Fitting a Minibinder to a tRNA Methyltransferase

How does a small protein grip a surface where nonpolar side chains lie beside carboxylates? It has to cover the first without stripping water from the second and leaving their charges unpaired. That was the problem posed to a 79-residue helical minibinder by a site on tRNA (cytidine(34)-2'-O)-methyltransferase. Every structure and binding effect described here was computed, and none was measured at the bench.

The target sequence: MFNVVLVEPEIPPNTGNVIRLCANTGARLHLIEPLGFPLDDAKLRRAGLDYHEYAQMNVHADWAAFVAKETPDPARMFAFTTRGSGRFHEHAFQTGDWFVFGAETRGLPDAVLDQFPNEQRVRLPMRPGNRSLNLSNTVAVVVFEAWRQTGFDGGA

The starting binder: SKKEEKDLTPRDRKLDKDLFAIQKAALRQILENVKKGNYEQAERGFKAVGYYFKKSSRKVQKESKKLLKKLNKKVKKLQ

Predicted structure:
């Protein structure tokens, strides 16, 4: 099982797609406030999500609250940013790893990113001159690559 | 250390403040986990505090040590 962390996500459909992705892959989902949209049961159900898909997600007031509650292993946390020095597929991932993603338009806050050593700042390779991928697509690519590396353990 | 303090930018001061906030929150959670008997979770919390402690300025390290001493006293009273 992997852990997906969205820091201050801005766009409801992207977060909805990530919720469903994590439910389908067994990844644990964490959202770090502030969110760019209100988050309650009625709105999630209107977006077409089932309770079982979002009941497992965790919402944290800020980064400090997240770290305090979840106590992630700092050596197993990876920040995904276009400013990352390493390409994601060149990292060895393992069960229990934490994948951290920033807001759609702003990326990761400097205050969060500054806490990651350079070797844990990771990017997806792109063709030259291309924009970054949509957040939900980026998360899906990362989770499935990490899951591939573990032989799709727990998958059919 | 003198070089670190001489060269602190507003960004460096913010990082230092954020690192202290993390350690303070984690220490509070460690105590709650110990009270509940969640010792494995408390141990992971202690490792996280150590990681952020090492990244902190000497000033923040001194303040975090004070908080750690208070935590140890409270844990000792719990047996």
């Amino acid at each position: 099982m992997f852990n997906v962390v969205l820091v201050e996500p801005e766009i409801p459909p992207n977060t909805g797609n990530v919720i469903r992705l994590c439910a389908n892959t067994g990844a644990r989902l964490h959202l770090i406030e502030p969110l760019g949209f209100p988050l309650d049961d009625a709105k999630l159900r209107r977006a077409g999500l089932d309770y079982h898909e979002y009941a497992q997600m965790n919402v944290h007031a800020d980064w400090a609250a997240f770290v305090a509650k979840e106590t992630p292993d700092p050596a197993r946390m990876f920040a995904f940013t276009t400013r990352g020095s390493g390409r994601f597929h060149e990292h060895a991932f393992q069960t229990g790893d934490w994948f951290v993603f920033g807001a759609e338009t702003r990326g990761l806050p400097d205050a969060v990113l500054d806490q990651f050593p350079n070797e844990q700042r990771v990017r997806l390779p792109m063709r030259p001159g291309n924009r970054s991928l949509n957040l939900s697509n980026t998360v899906a690519v990362v989770v499935f690559e990490a899951w591939r590396q573990t032989g799709f353990d727990g998958g059919a | 250390s003198k070089k670190e303090e001489k060269d602190l930018t507003p960004r460096d001061r913010k990082l230092d403040k954020d690192l202290f906030a993390i350690q303070k929150a984690a220490l509070r959670q460690i105590l709650e986990n110990v009270k509940k008997g969640n010792y494995e979770q408390a141990e992971r919390g202690f490792k996280a505090v150590g990681y952020y402690f090492k990244k902190s300025s000497r000033k923040v390290q001194k303040e975090s040590k004070k908080l750690l001493k208070k935590l140890n006293k409270k844990v000792k009273k719990l047996q």

In the starting model, the binder's first helix laid Ile22 against target Trp63, Ala64 and Val67, and Ala26 and Gln29 against target Ala68. Binder Arg11 rested on target Asp110 and formed a salt bridge with Asp114, which binder Leu15 also touched. From the second helix, Tyr51 met target Pro74 and Tyr52 met target Val67. This design was the first lead, and each round was built on and compared with the current lead.

Round 1, Arg11Tyr/Ile22Ala/Tyr51Phe, was predicted to be strongly deleterious. The variant could not be placed reliably on the target, so its contacts were unknown. It gave up the charge that paired with target Asp114, most of the side chain covering Trp63, and the hydroxyl of the ring beside Pro74, but the blame could not be divided.

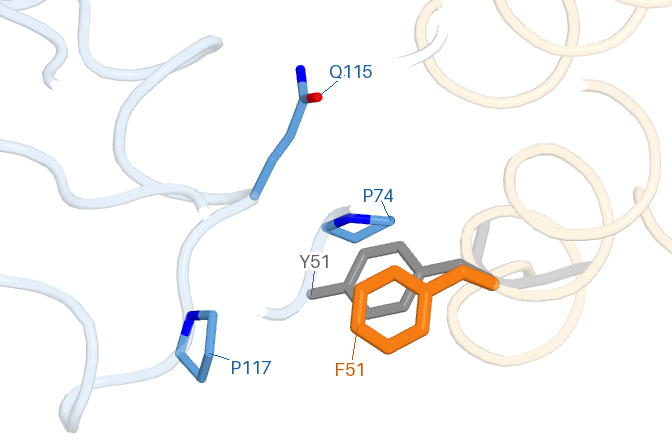
Tyr51Phe laid onto the earlier design's pose near target Pro74, Gln115 and Pro117, with the old side chain gray, the new one orange and target residues blue. These views use one predicted model apiece and draw its polar contacts as dashes; the text counts only contacts that most of the models share.

In round 2, Arg44Pro was expected to reduce affinity. Arg44, in the second helix, had only grazed target Thr71, and the variant gave no trustworthy binding mode. Proline lacks the backbone amide hydrogen that a helix relies on, so it may have disturbed the scaffold.

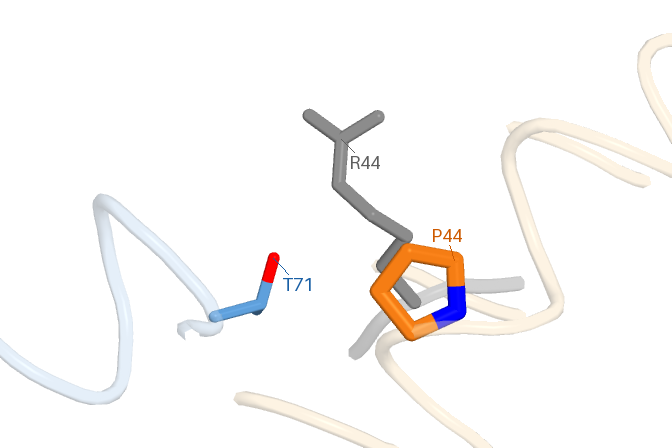
Arg44Pro beside target Thr71.

Round 3 brought Ala26Leu, which was predicted to be strongly beneficial. Like the alanine, this first-helix leucine sat against target Ala68, and its larger side chain presumably buried more nonpolar surface. The gain came even though binder Gln41 lost its hydrogen bond to target Thr71. This variant became the current lead.

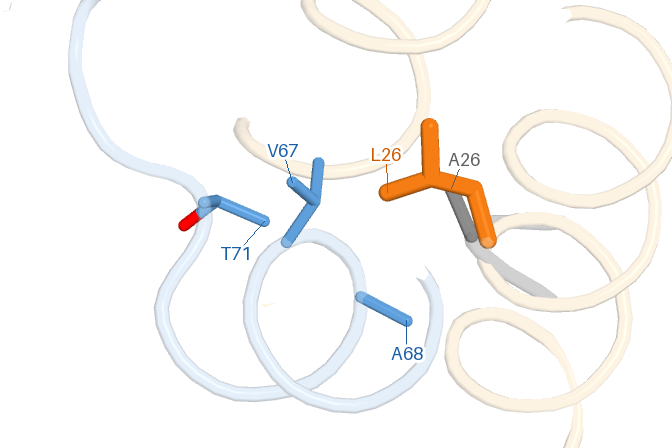
Ala26Leu with target Val67, Ala68 and Thr71.

Leu19Lys, in round 4, was expected to reduce affinity. The first-helix leucine had just brushed target Gln115, whereas lysine formed a salt bridge with target Asp114. Some packing appeared elsewhere, but binder Arg11 lost its own bridge to Asp114, Leu15 left that aspartate, and Ile22 left target Val67. The new ion pair apparently displaced a better arrangement.

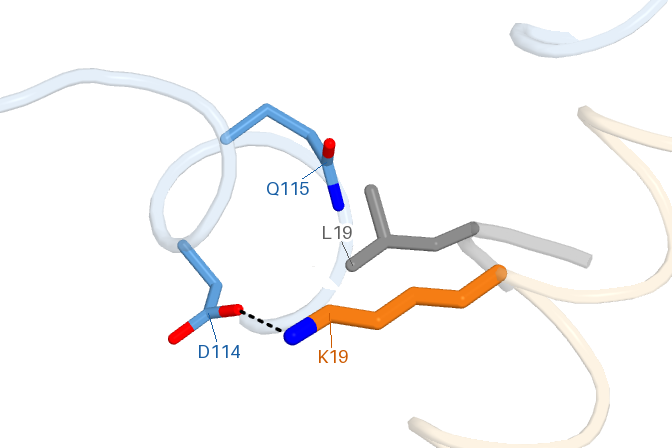
Leu19Lys with target Asp114 and Gln115.

Round 5 tested Arg11Asn, and the predicted effect was strongly deleterious. In the current lead, Arg11 formed salt bridges with target Asp110 and Asp114, while asparagine managed only a hydrogen bond to Asp114. A short, neutral amide seemed a poor substitute for a long, positive side chain facing this acidic patch.

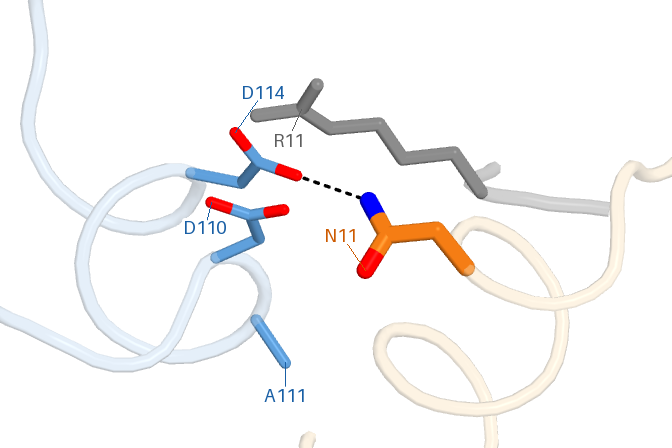
Arg11Asn with target Asp110, Ala111 and Asp114.

In round 6, Arg11Lys/Leu15Lys/Asn33Ala was expected to reduce affinity sharply. Lys11 kept the bridge to target Asp110 but not Asp114, Lys15 gave up the leucine's contact with Asp114, and position 33 had no lasting contact before or after. New interactions, including a salt bridge from binder Lys47 to target Asp73, did not compensate. Arginine's broad guanidinium group may span the aspartates better than lysine can, although that mutation was not tested alone.

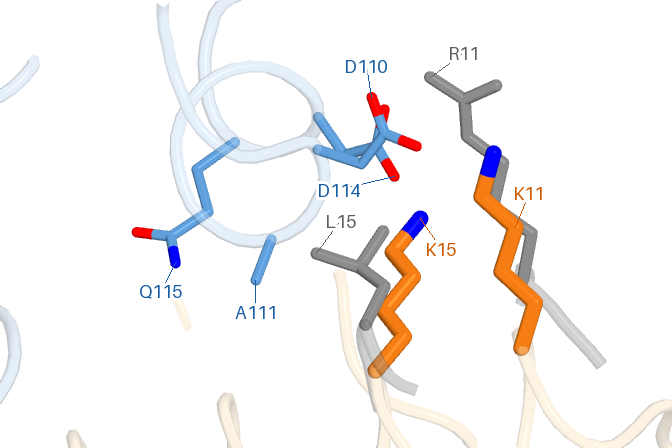
Arg11Lys and Leu15Lys with target Asp110, Ala111, Asp114 and Gln115.

Round 7 repeated Arg44Pro, now alongside Leu26, and it was again predicted to be deleterious. In this lead, Arg44 lay against target Thr71, which proline scarcely reached. Lost packing and helix strain were both plausible causes.

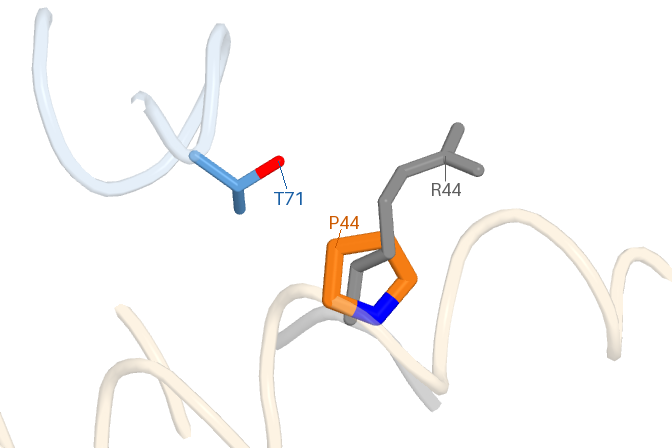
Arg44Pro near target Thr71.

Leu15Ala, in round 8, was predicted to be neutral. Alanine lost the contact with target Asp114, while binder Gln29 gained one with target Lys69. The leucine's packing therefore looked dispensable, but the lead was kept unchanged.

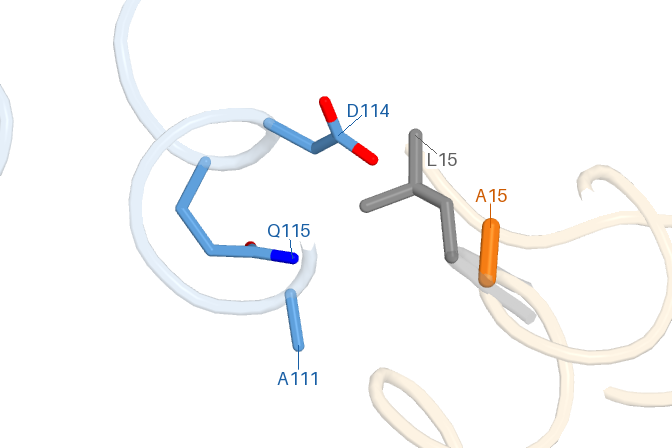
Leu15Ala with target Ala111, Asp114 and Gln115.

For Gly45Thr in round 9, a large reduction in affinity was expected. The second-helix glycine had skimmed target Thr71, and threonine made no stable contact. Binder Ala25 came away from target Ala64, although Tyr51 gained a hydrogen bond to the backbone of target Gln115. A branched side chain may have lacked room here and shifted the binder.

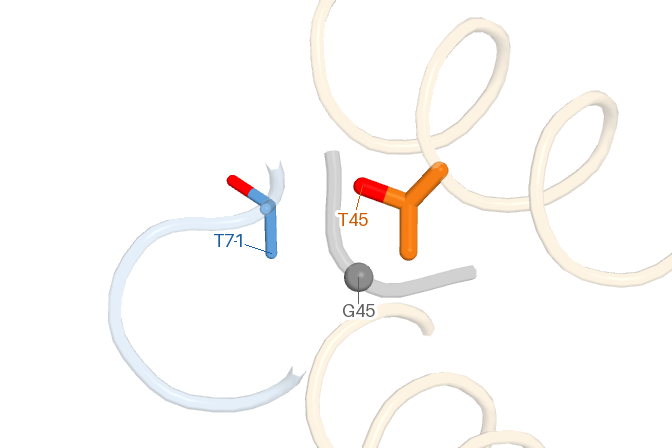
Gly45Thr beside target Thr71.

Round 10, Arg44Ser, was predicted to be deleterious. Serine, like proline, kept only a glancing contact with target Thr71. Since both replacements fared worse, losing arginine's long side chain was a likelier common cause than anything peculiar to proline.

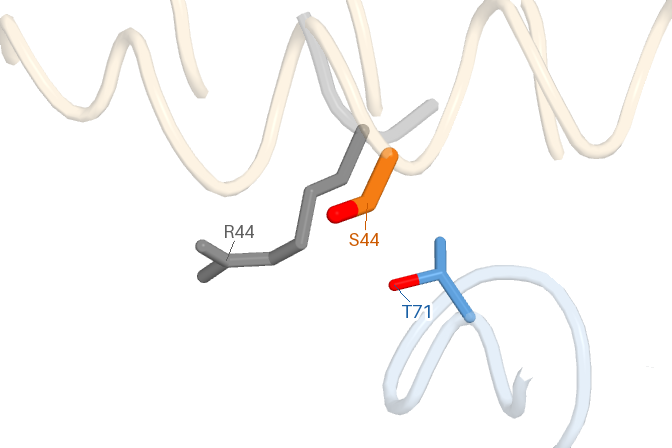
Arg44Ser beside target Thr71.

In round 11, Tyr52Ile was expected to reduce affinity greatly. The tyrosine had rested on target Val67, and with isoleucine no dependable complex emerged. Being hydrophobic was apparently not enough, and tyrosine's particular shape and reach probably mattered.

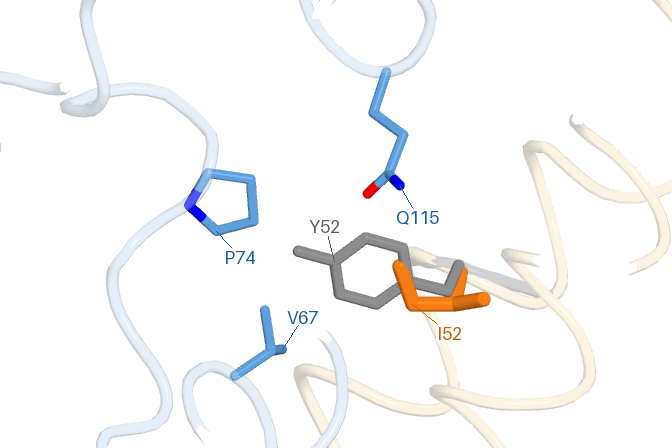
Tyr52Ile laid onto the earlier design's pose, with target Val67, Pro74 and Gln115.

Round 12 combined Asp18Glu/Ala25Ile/Tyr52Trp and was predicted to be strongly deleterious. Beforehand, Asp18 had lightly touched target Ala111 and Gln115, Ala25 had sat against Ala64, and Tyr52 against Val67. Afterward, the binder's placement was uncertain. Extra bulk at position 25 or 52 might have crowded the interface, but no single mutation could be blamed.

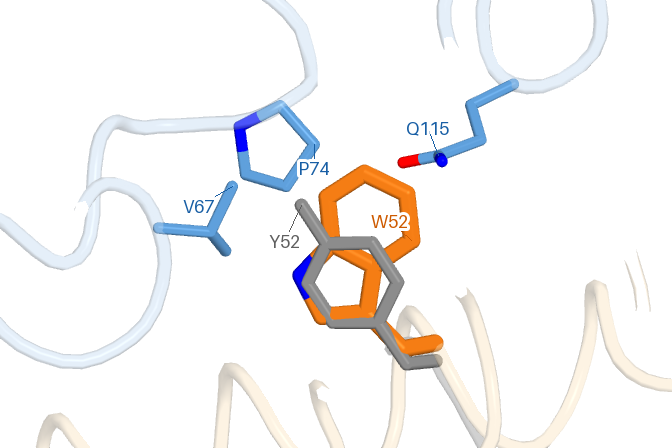
Tyr52Trp with target Val67, Pro74 and Gln115.

Leu31Glu followed in round 13 and was predicted to be neutral. Neither side chain at this first-helix position engaged the target steadily, which probably explained why a new charge was tolerated. The mutation was not carried forward.

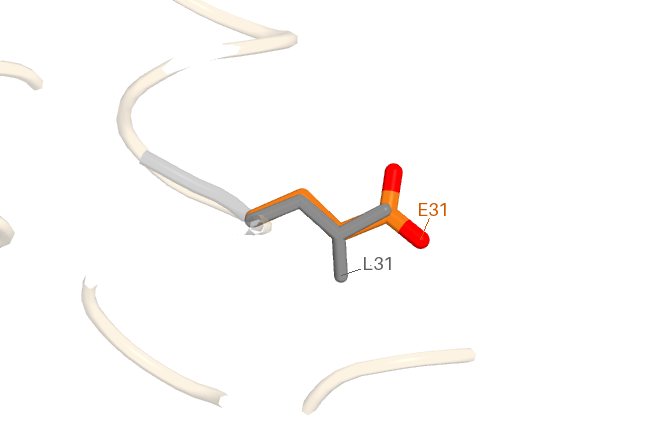
Leu31Glu, with no target residue close enough to draw.

In round 14, Asp18Glu alone was expected to enhance affinity. Where aspartate had hardly reached target Ala111 and Gln115, glutamate settled against Trp63 and Ala111. Its extra methylene probably supplied the reach, and the result suggested that the trouble in round 12 involved the accompanying mutations. Glu18 joined Leu26 in the current lead.

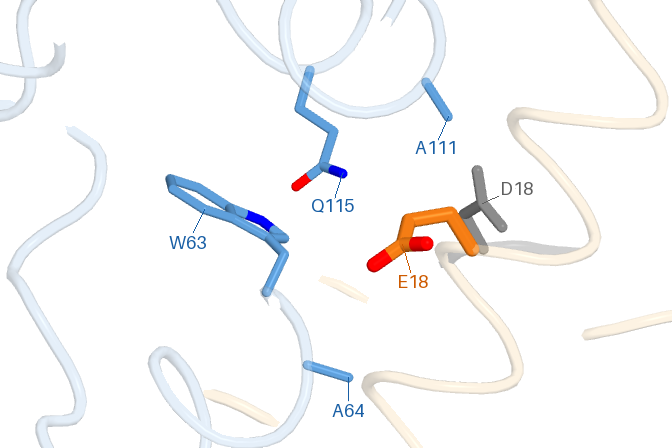
Asp18Glu with target Trp63, Ala64, Ala111 and Gln115.

Round 15, Lys2Pro/Asp12Glu/Leu27Met, was predicted to be beneficial. Position 2 lay in a loop and the others in the first helix, and none held a steady target contact before or after. Binder Leu19 even lost its packing against target Gln115, so the contacts did not explain the gain. All three mutations were carried forward.

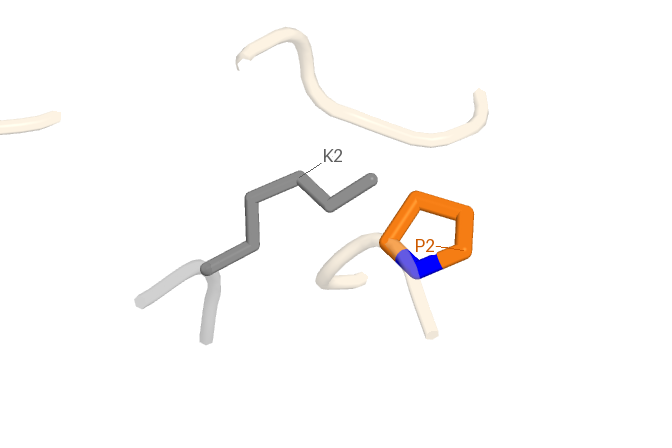
Lys2Pro, with the old binder laid onto the new pose and no target residue near enough to draw.

Glu18His, in round 16, was expected to reduce affinity. Both side chains lay against target Ala111, and binder Leu26 added a contact with target Val67, so the contacts offered no clear reason. Glutamate's flexible chain may have fitted better than a rigid ring, and it was retained.

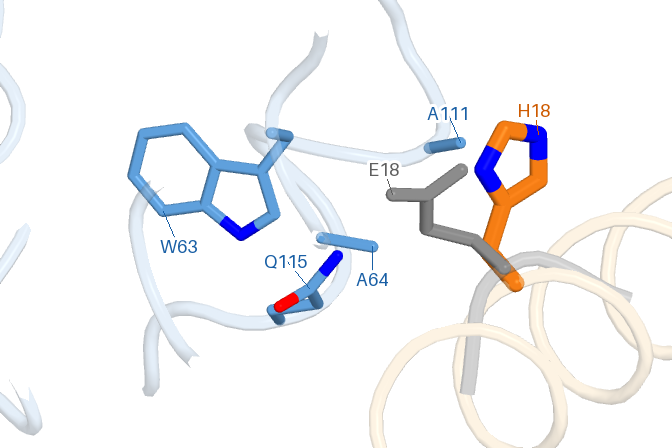
Glu18His with target Trp63, Ala64, Ala111 and Gln115.

The best design overall came from round 15. It carried Lys2Pro/Asp12Glu/Asp18Glu/Ala26Leu/Leu27Met, had a confidently modelled interface, and was predicted to bind far better than the start.

Its sequence: SPKEEKDLTPRERKLDKELFAIQKALMRQILENVKKGNYEQAERGFKAVGYYFKKSSRKVQKESKKLLKKLNKKVKKLQ

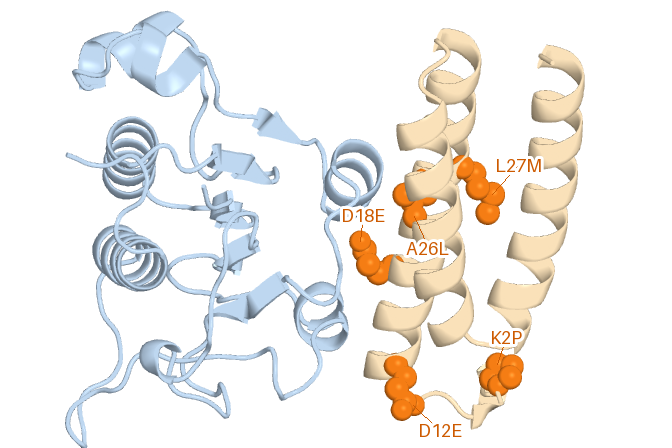
The whole final complex, with the target pale blue, the binder pale orange and side chains that differ from the start as orange spheres.

What, then, did this target want? On the binder's first helix, the predictions favored arginine at 11 to pair with target Asp110 and Asp114, glutamate at 18 to reach Ala111, and leucine at 26 to cover Ala68. Between them, binder Ile22 and Ala25 met the nonpolar patch around target Ala64, though neither was varied alone. On the second helix, the predictions favored tyrosine at 52 against target Val67, with a long arginine at 44 and a tiny glycine at 45 near Thr71, while Tyr51 stayed against target Pro74. Binder positions 15 and 31 each tolerated a substitution.

The predictions argued against a short, neutral side chain at 11, a competing positive charge at 19, histidine at 18, proline or serine at 44, threonine at 45 and isoleucine at 52. They favored extending side chains that already faced nonpolar surface, as at 18 and 26, while leaving Arg11's salt bridges undisturbed.